# Editing a minibinder against a glycosyl transferase domain

The target is a glycosyl transferase family 28 C-terminal domain-containing protein from a Planctomycetota bacterium, possibly just one domain of it. The site is mostly helical and runs across target residues 57, 72–80, 101–112 and 140–158, mixing hydrophobic and charged side chains.

Target sequence: MIFVTVGSQLPFDRMTAAVAEWAHARGRTDLFFQTGATKLDLAGFANMPVLSGTEIRGQFDRASLVVAHVGTGTIIECLLRGKPIIVVPRSSKLHETRNDHQFATARRFQHRAGVFVAWDERELPALLDAADALAGGEAIAAHADATLLAALRGFVSETA

The binder has 80 residues and three helices.

Starting design: QFRTLSDIEEVIEEHAPGDEFLAHLVEQIRDALRELRRKRARARRIRSPRERERFIDRVVEDYRPFIQYAQLVANDLERQ

Every structure and outcome here comes from prediction, and nothing has been measured. Each step edits the incumbent, the best binder so far, and is compared with it.

## Step 1: T4L+H24Y

What happens with leucine near the N-terminus and tyrosine in helix 2?

Result: Predicted binding is much weaker. L4 gains packing on target A151, but Y24 gives up histidine's hydrogen bond and packing with target H101 and only grazes T72. Binder F21, E61 and Y69 also lose contacts, so the disturbance seems widespread.

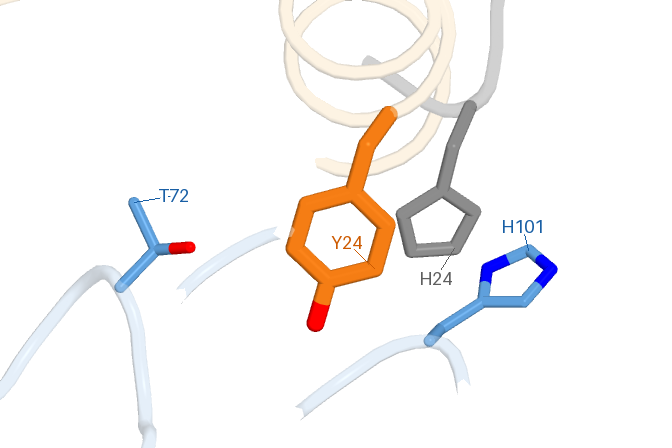
H24Y beside target T72 and H101, with the old side chain gray, the new one orange and target residues blue. The close-ups each come from a single predicted structure, whose polar contacts are dashed; the text goes by what most predictions agree on, which may be fewer bonds.

## Step 2: E20M+L36Y

How do these helix 2 edits fare?

Result: Predicted affinity falls sharply, and the binder cannot be placed reliably. Methionine cannot keep E20's salt bridge to target R107. Tyrosine may be too bulky where L36 rests against target L152 and F155.

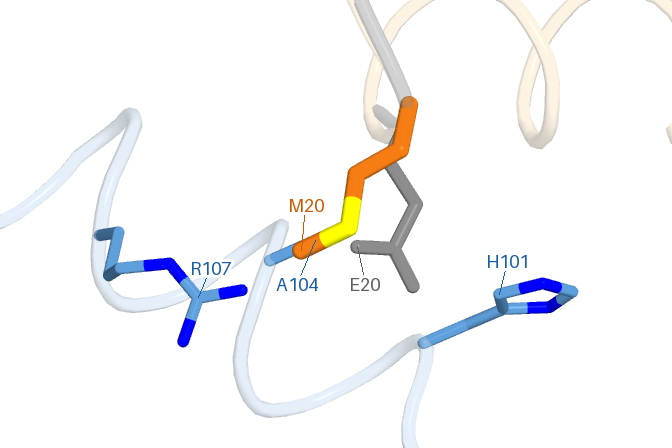
E20M overlaid on the earlier pose, near target H101, A104 and R107.

## Step 3: E20M+L72V

What if E20M comes with a helix 3 edit?

Result: This is a far poorer predicted binder, again with an uncertain pose. Besides removing the charge facing target R107, it shortens the leucine that reaches target I76 and I140. Either could be responsible.

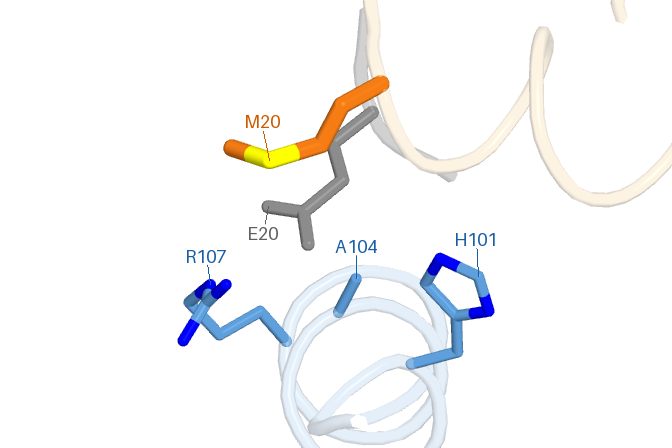
E20M superimposed on the earlier pose, with target H101, A104 and R107.

## Step 4: D19R+R64M

What follows when one arginine is added and another removed?

Result: The pair is predicted to diminish binding greatly, and no dependable pose emerges. D19R puts a positive charge where aspartate pairs with target R108. R64M removes a like charge near target R57, but also the salt bridge to target E77.

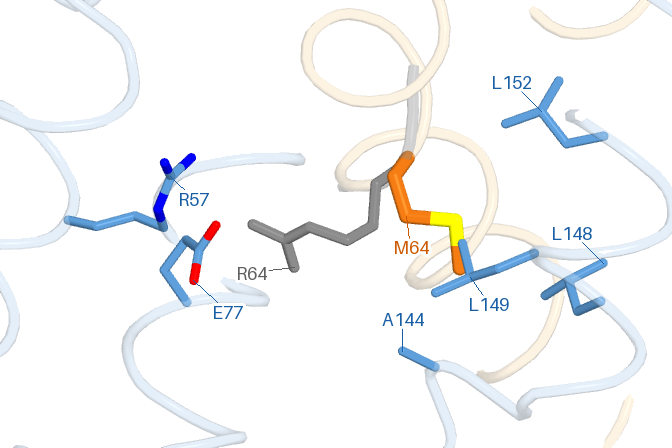
R64M laid onto the earlier pose, among target R57, E77, L148 and L149.

## Step 5: F21L+R64T

What do smaller side chains do here?

Result: Predicted binding is far weaker, with the binder's placement unresolved. In the incumbent, F21 spreads over target A104, T105, R108 and F109, a surface leucine may cover less well. Threonine lacks R64's charge for target E77 and probably its reach to L149.

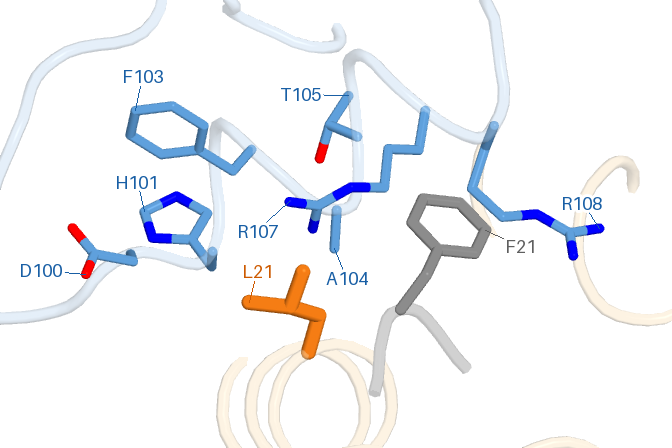
F21L near target A104, T105 and R108.

## Step 6: E61M+Y69N

How does helix 3 respond to this pair?

Result: Predicted affinity drops steeply, and the pose is unreliable. E61M removes the acid paired with target R57. Y69N leaves a small polar group where a ring lies against target T72 and F109.

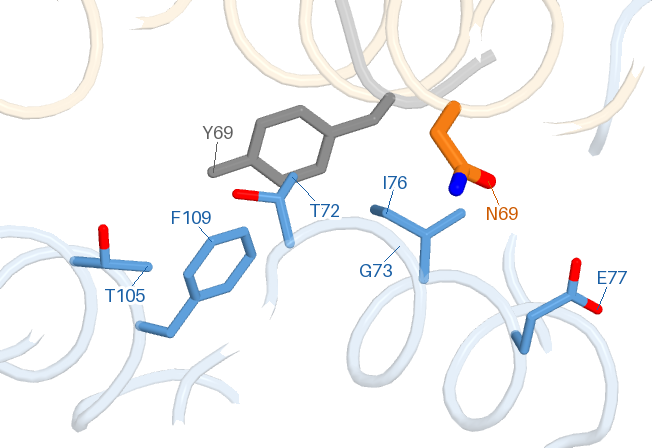
Y69N with target T72, I76 and F109.

## Step 7: L36V+D57V

What comes of a valine in each of helices 2 and 3?

Result: Predicted binding is weaker. V36 still touches target L152 and F155, but V57 only brushes target R153, aspartate's salt-bridge partner. The bridges from binder E61 and R64 to target R57 and E77 also disappear, suggesting a loss of charge pairing along helix 3.

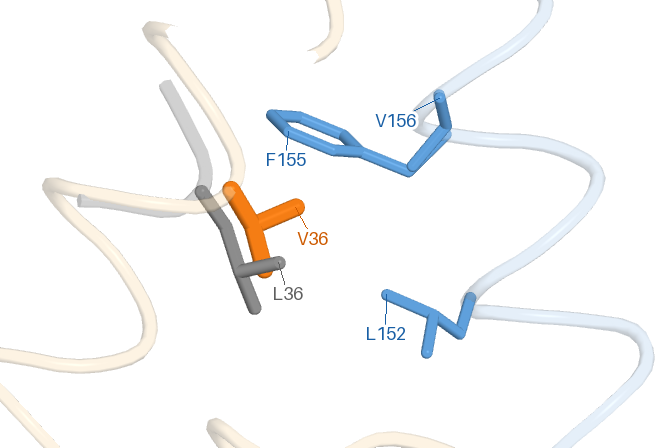
L36V facing target L152, F155 and V156.

## Step 8: I56W+L72V

What if one helix 3 residue grows while another shrinks?

Result: The variant is a much poorer predicted binder. W56 keeps target V156 and S157 but loses R153, while V72 keeps target I76 and I140 and adds F109. Farther off, binder F21 leaves target F109 and binder H24 loses its hydrogen bond. The bulky tryptophan may unsettle the fit.

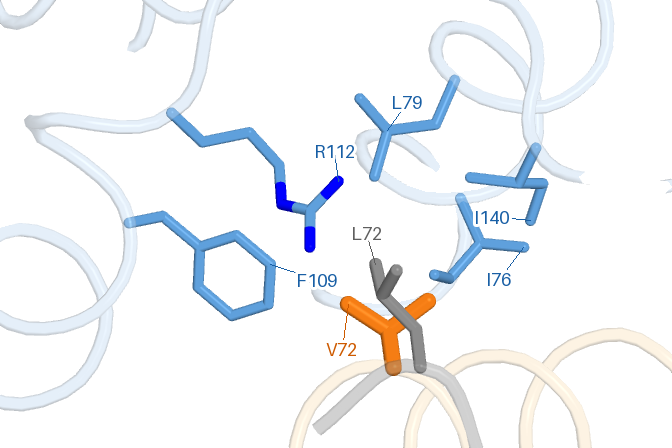
L72V among target I76, F109 and I140.

## Step 9: Q1Y+L36V

How does L36V fare with an edit at the N-terminus?

Result: Predicted affinity falls a long way. Neither residue at binder position 1 holds a steady target contact, and V36 retains target L152 and F155. Binder E61 stops packing on target R57, but the contacts hardly explain so large a fall.

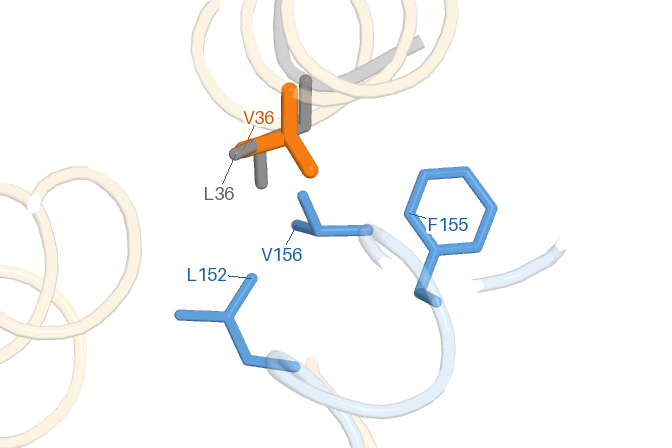
L36V against target L152, F155 and V156.

## Step 10: I56V+Q71R

What do these edits toward opposite ends of helix 3 do?

Result: Predicted binding is stronger, and the variant becomes the incumbent. V56 keeps isoleucine's contacts with target R153, V156 and S157, and R71 lies on target L148 as glutamine does. Binder R40 stops packing on target E158. Nothing in these contacts accounts for the gain.

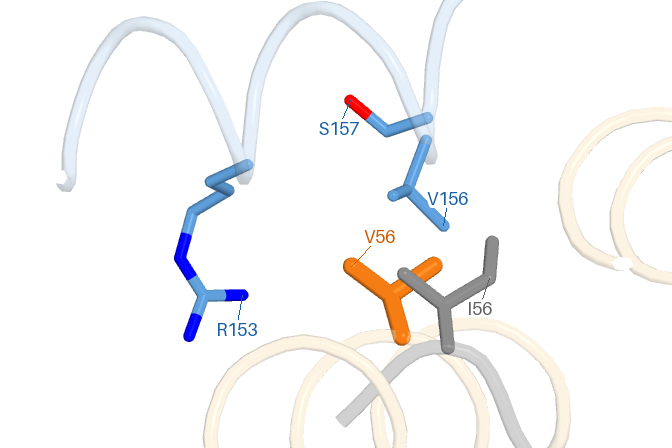
I56V beside target R153, V156 and S157.

## Step 11: H24F+R44A

How do phenylalanine and alanine fare in helix 2?

Result: They are predicted to diminish binding. The pose shifts: F24 lies on target R108 and F109 instead of H101, while binder F21 moves from target A104, T105 and R108 to R112. A44 loses arginine's backbone hydrogen bond to target E158 and its packing on T159 and A160. New contacts, including binder E20's bridge to target R108, apparently do not compensate.

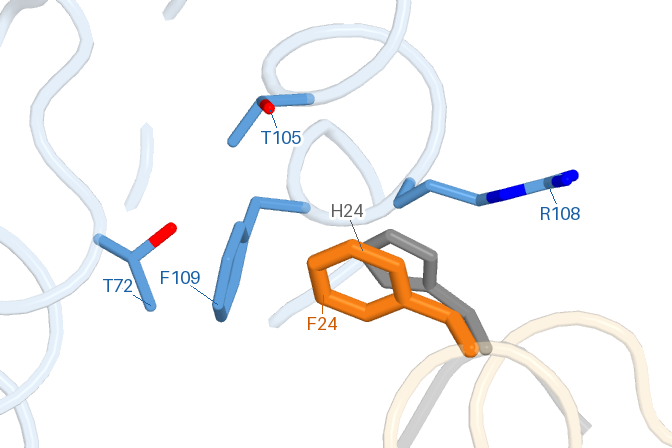
H24F with target T72, T105, R108 and F109, the old binder laid onto the new pose.

## Step 12: E61K+L72V

What does a charge reversal do alongside L72V?

Result: Predicted affinity falls. K61 faces target R57 with a like charge instead of a salt bridge. V72 keeps target F109 but loses I76, R112 and I140, and binder R79 now sits near target R112. Both repulsion and thinner packing could contribute.

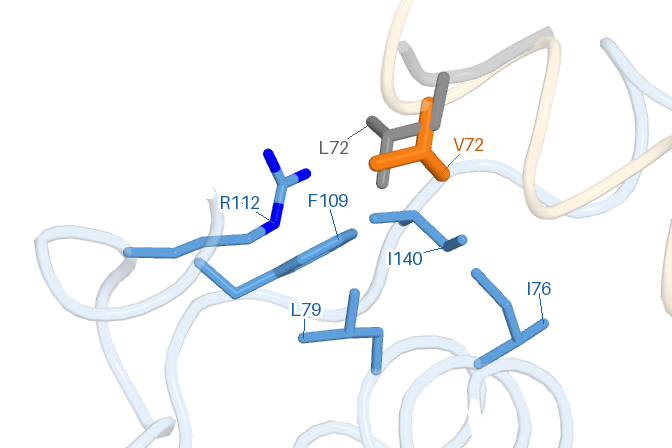
L72V with target I76, F109, R112 and I140.

## Step 13: E20N+D76Y

What happens when two acids become neutral?

Result: Predicted binding is much weaker, with no trustworthy pose. E20 only skims target H101 in this incumbent, whereas D76 pairs with target R112. Losing that bridge is a plausible cause, though the edits are not separated.

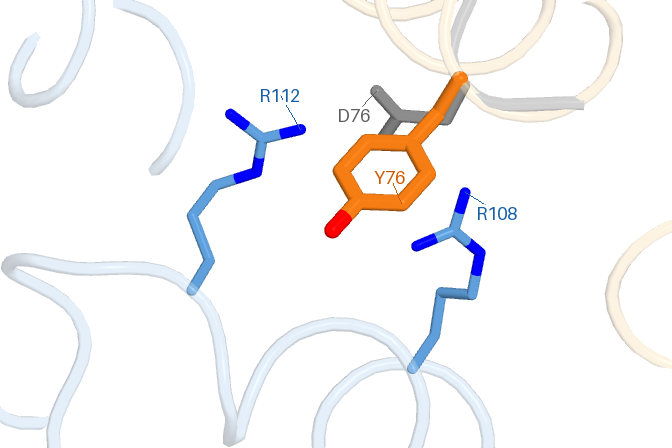
D76Y overlaid on the earlier pose, near target R108 and R112.

## Step 14: H24Y+Y69A

What if helix 2 gains a tyrosine and helix 3 loses one?

Result: This is a far poorer predicted binder, and its position is uncertain. Alanine cannot fill the space Y69 occupies against target T72, I76 and F109. H24Y also replaces the histidine that hydrogen-bonds to target H101.

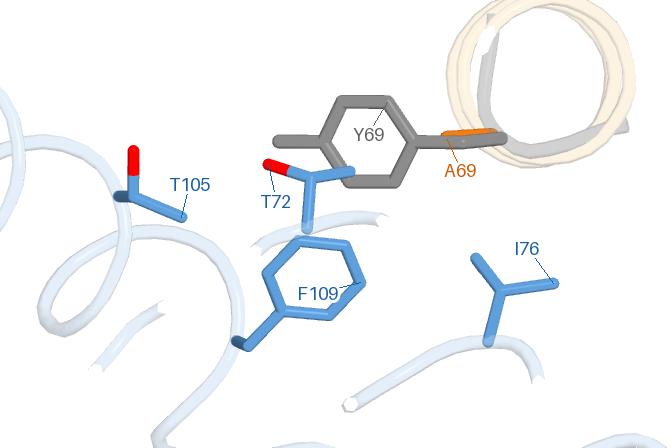
Y69A facing target T72, I76, T105 and F109.

## Step 15: I12V+I67V

What does trimming an isoleucine in each of helices 1 and 3 do?

Result: The pair is predicted to boost binding, and both edits join the incumbent. Binder position 12 has no steady target contact before or after. V67 keeps target L148 but releases L152, and binder L72 leaves target F109. These losses do not explain the improvement.

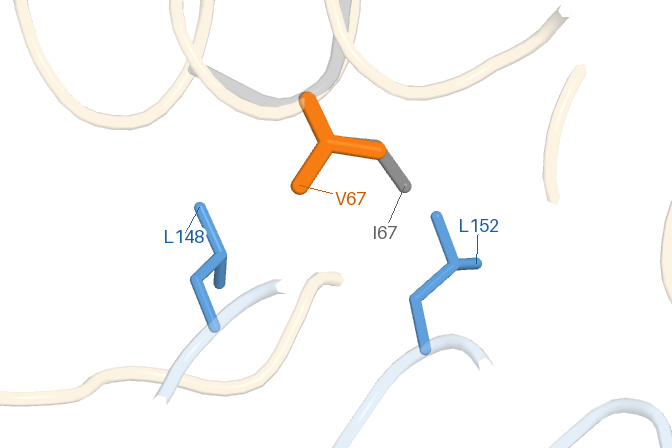
I67V next to target L148 and L152.

## Step 16: V60I+R64F

How do these hydrophobic replacements in helix 3 fare?

Result: Predicted affinity falls sharply, and the pose is unresolved. Isoleucine may crowd the spot where V60 meets target L152 and R153. Phenylalanine, like methionine and threonine before it, cannot replace R64's salt bridge to target E77.

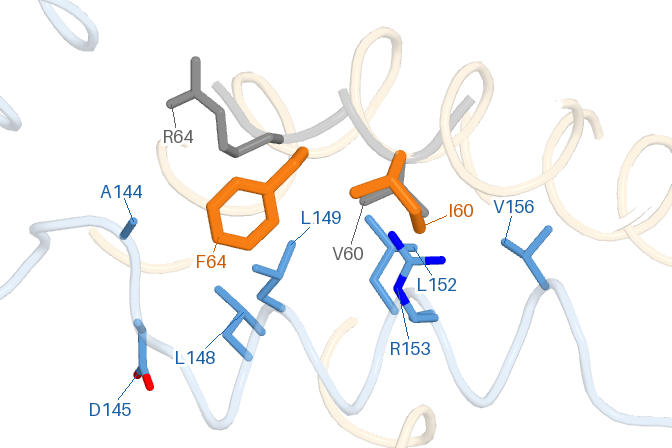
R64F and V60I near target L148, L149, L152 and R153.

## Step 17: L22D+A43R

What follows from adding charges to helix 2?

Result: Predicted binding is far weaker, with no reliable placement. L22 and A43 only graze target R108 and V156, respectively, so lost contacts explain little. Aspartate in place of leucine might destabilize the binder's own helix.

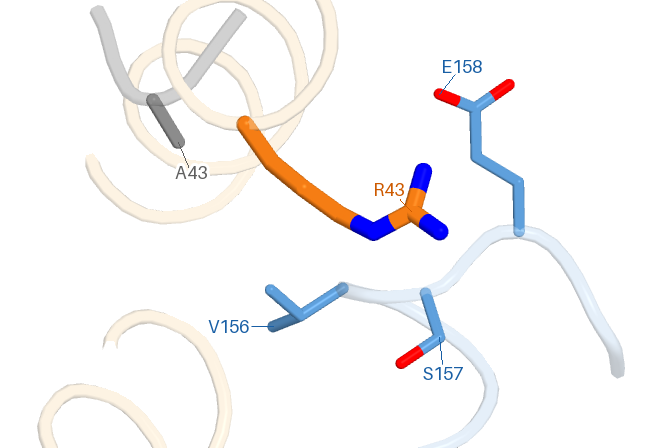
A43R beside target V156, S157 and E158.

## Step 18: H24Y+L77V

How does H24Y fare with an edit near the C-terminus?

Result: The variant is a better predicted binder and becomes the incumbent. Y24 packs against target H101 without histidine's hydrogen bond, and V77, like leucine, just brushes target R108. Binder I8 gains target L148 as binder F2 leaves A151. The contacts give no clear cause, but steps 1 and 14 suggest that the effect of H24Y depends on the surrounding sequence.

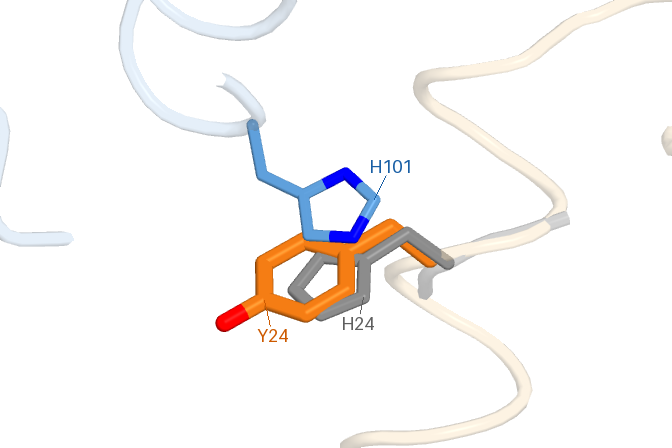
H24Y next to target H101.

## Step 19: R3K+F21W

What do a different base and a larger ring do?

Result: Predicted affinity is essentially unchanged, so the incumbent stays. K3 rests on target T147 as arginine does. W21 covers the same target A104, T105, R108 and F109 and adds a hydrogen bond to T105, without evident benefit to the pair.

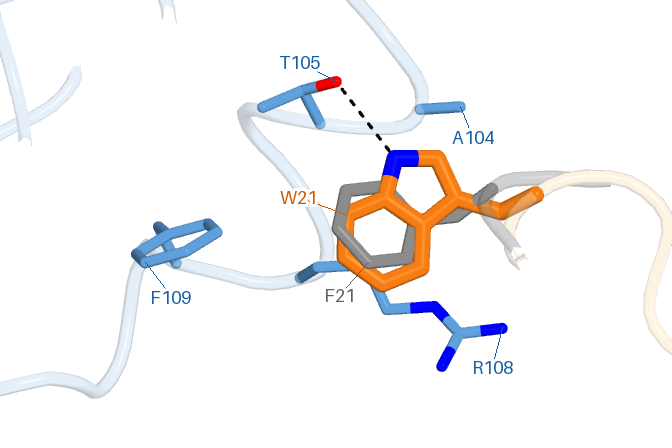
F21W over target A104, T105, R108 and F109.

## The final design

The best design comes from step 18 and carries I12V+H24Y+I56V+I67V+Q71R+L77V. Its predicted binding is much stronger than the starting design's, and its interface is modelled with confidence. Here binder R71 forms a salt bridge with target D145, and binder Q68 hydrogen-bonds to the same aspartate.

Final sequence: QFRTLSDIEEVVEEHAPGDEFLAYLVEQIRDALRELRRKRARARRIRSPRERERFVDRVVEDYRPFVQYARLVANDVERQ

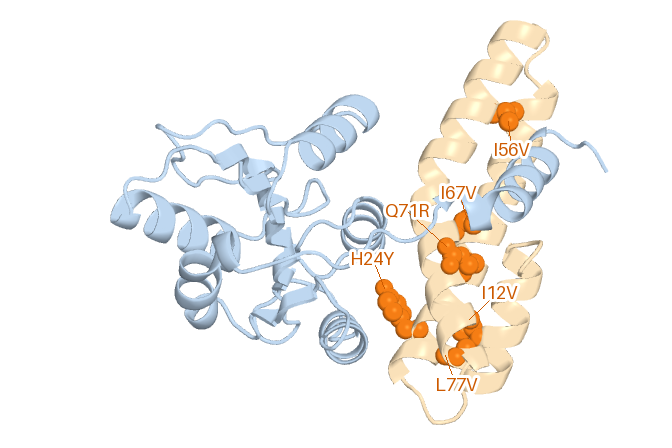
The final complex, with the target pale blue, the binder pale orange and side chains that differ from the start as orange spheres.

## What this target wants

Because the edits come in pairs, preferences at single positions are inferences.

The predictions favor compact hydrophobic side chains along the target's L148–V156 helix: leucine at binder position 36 and valine at 56, 59, 60 and 67. On the other side of the site, they favor rings: phenylalanine or tryptophan at binder 21 over target A104–F109, and tyrosine at binder 69 against target T72, I76 and F109. Binder 72 favors leucine against target I76. Binder 24 can reach target H101 with histidine or, in the right context, tyrosine.

They also favor complementary charges. Binder D19, D57, E61 and D76 meet target R108, R153, R57 and R112, respectively, while binder R64 and R71 meet target E77 and D145.

The changes to avoid are removing or reversing those charges, shrinking binder residues 21, 36, 69 or 72, and placing large rings at 36 or 56. Every variant tried with such an edit is a poorer predicted binder.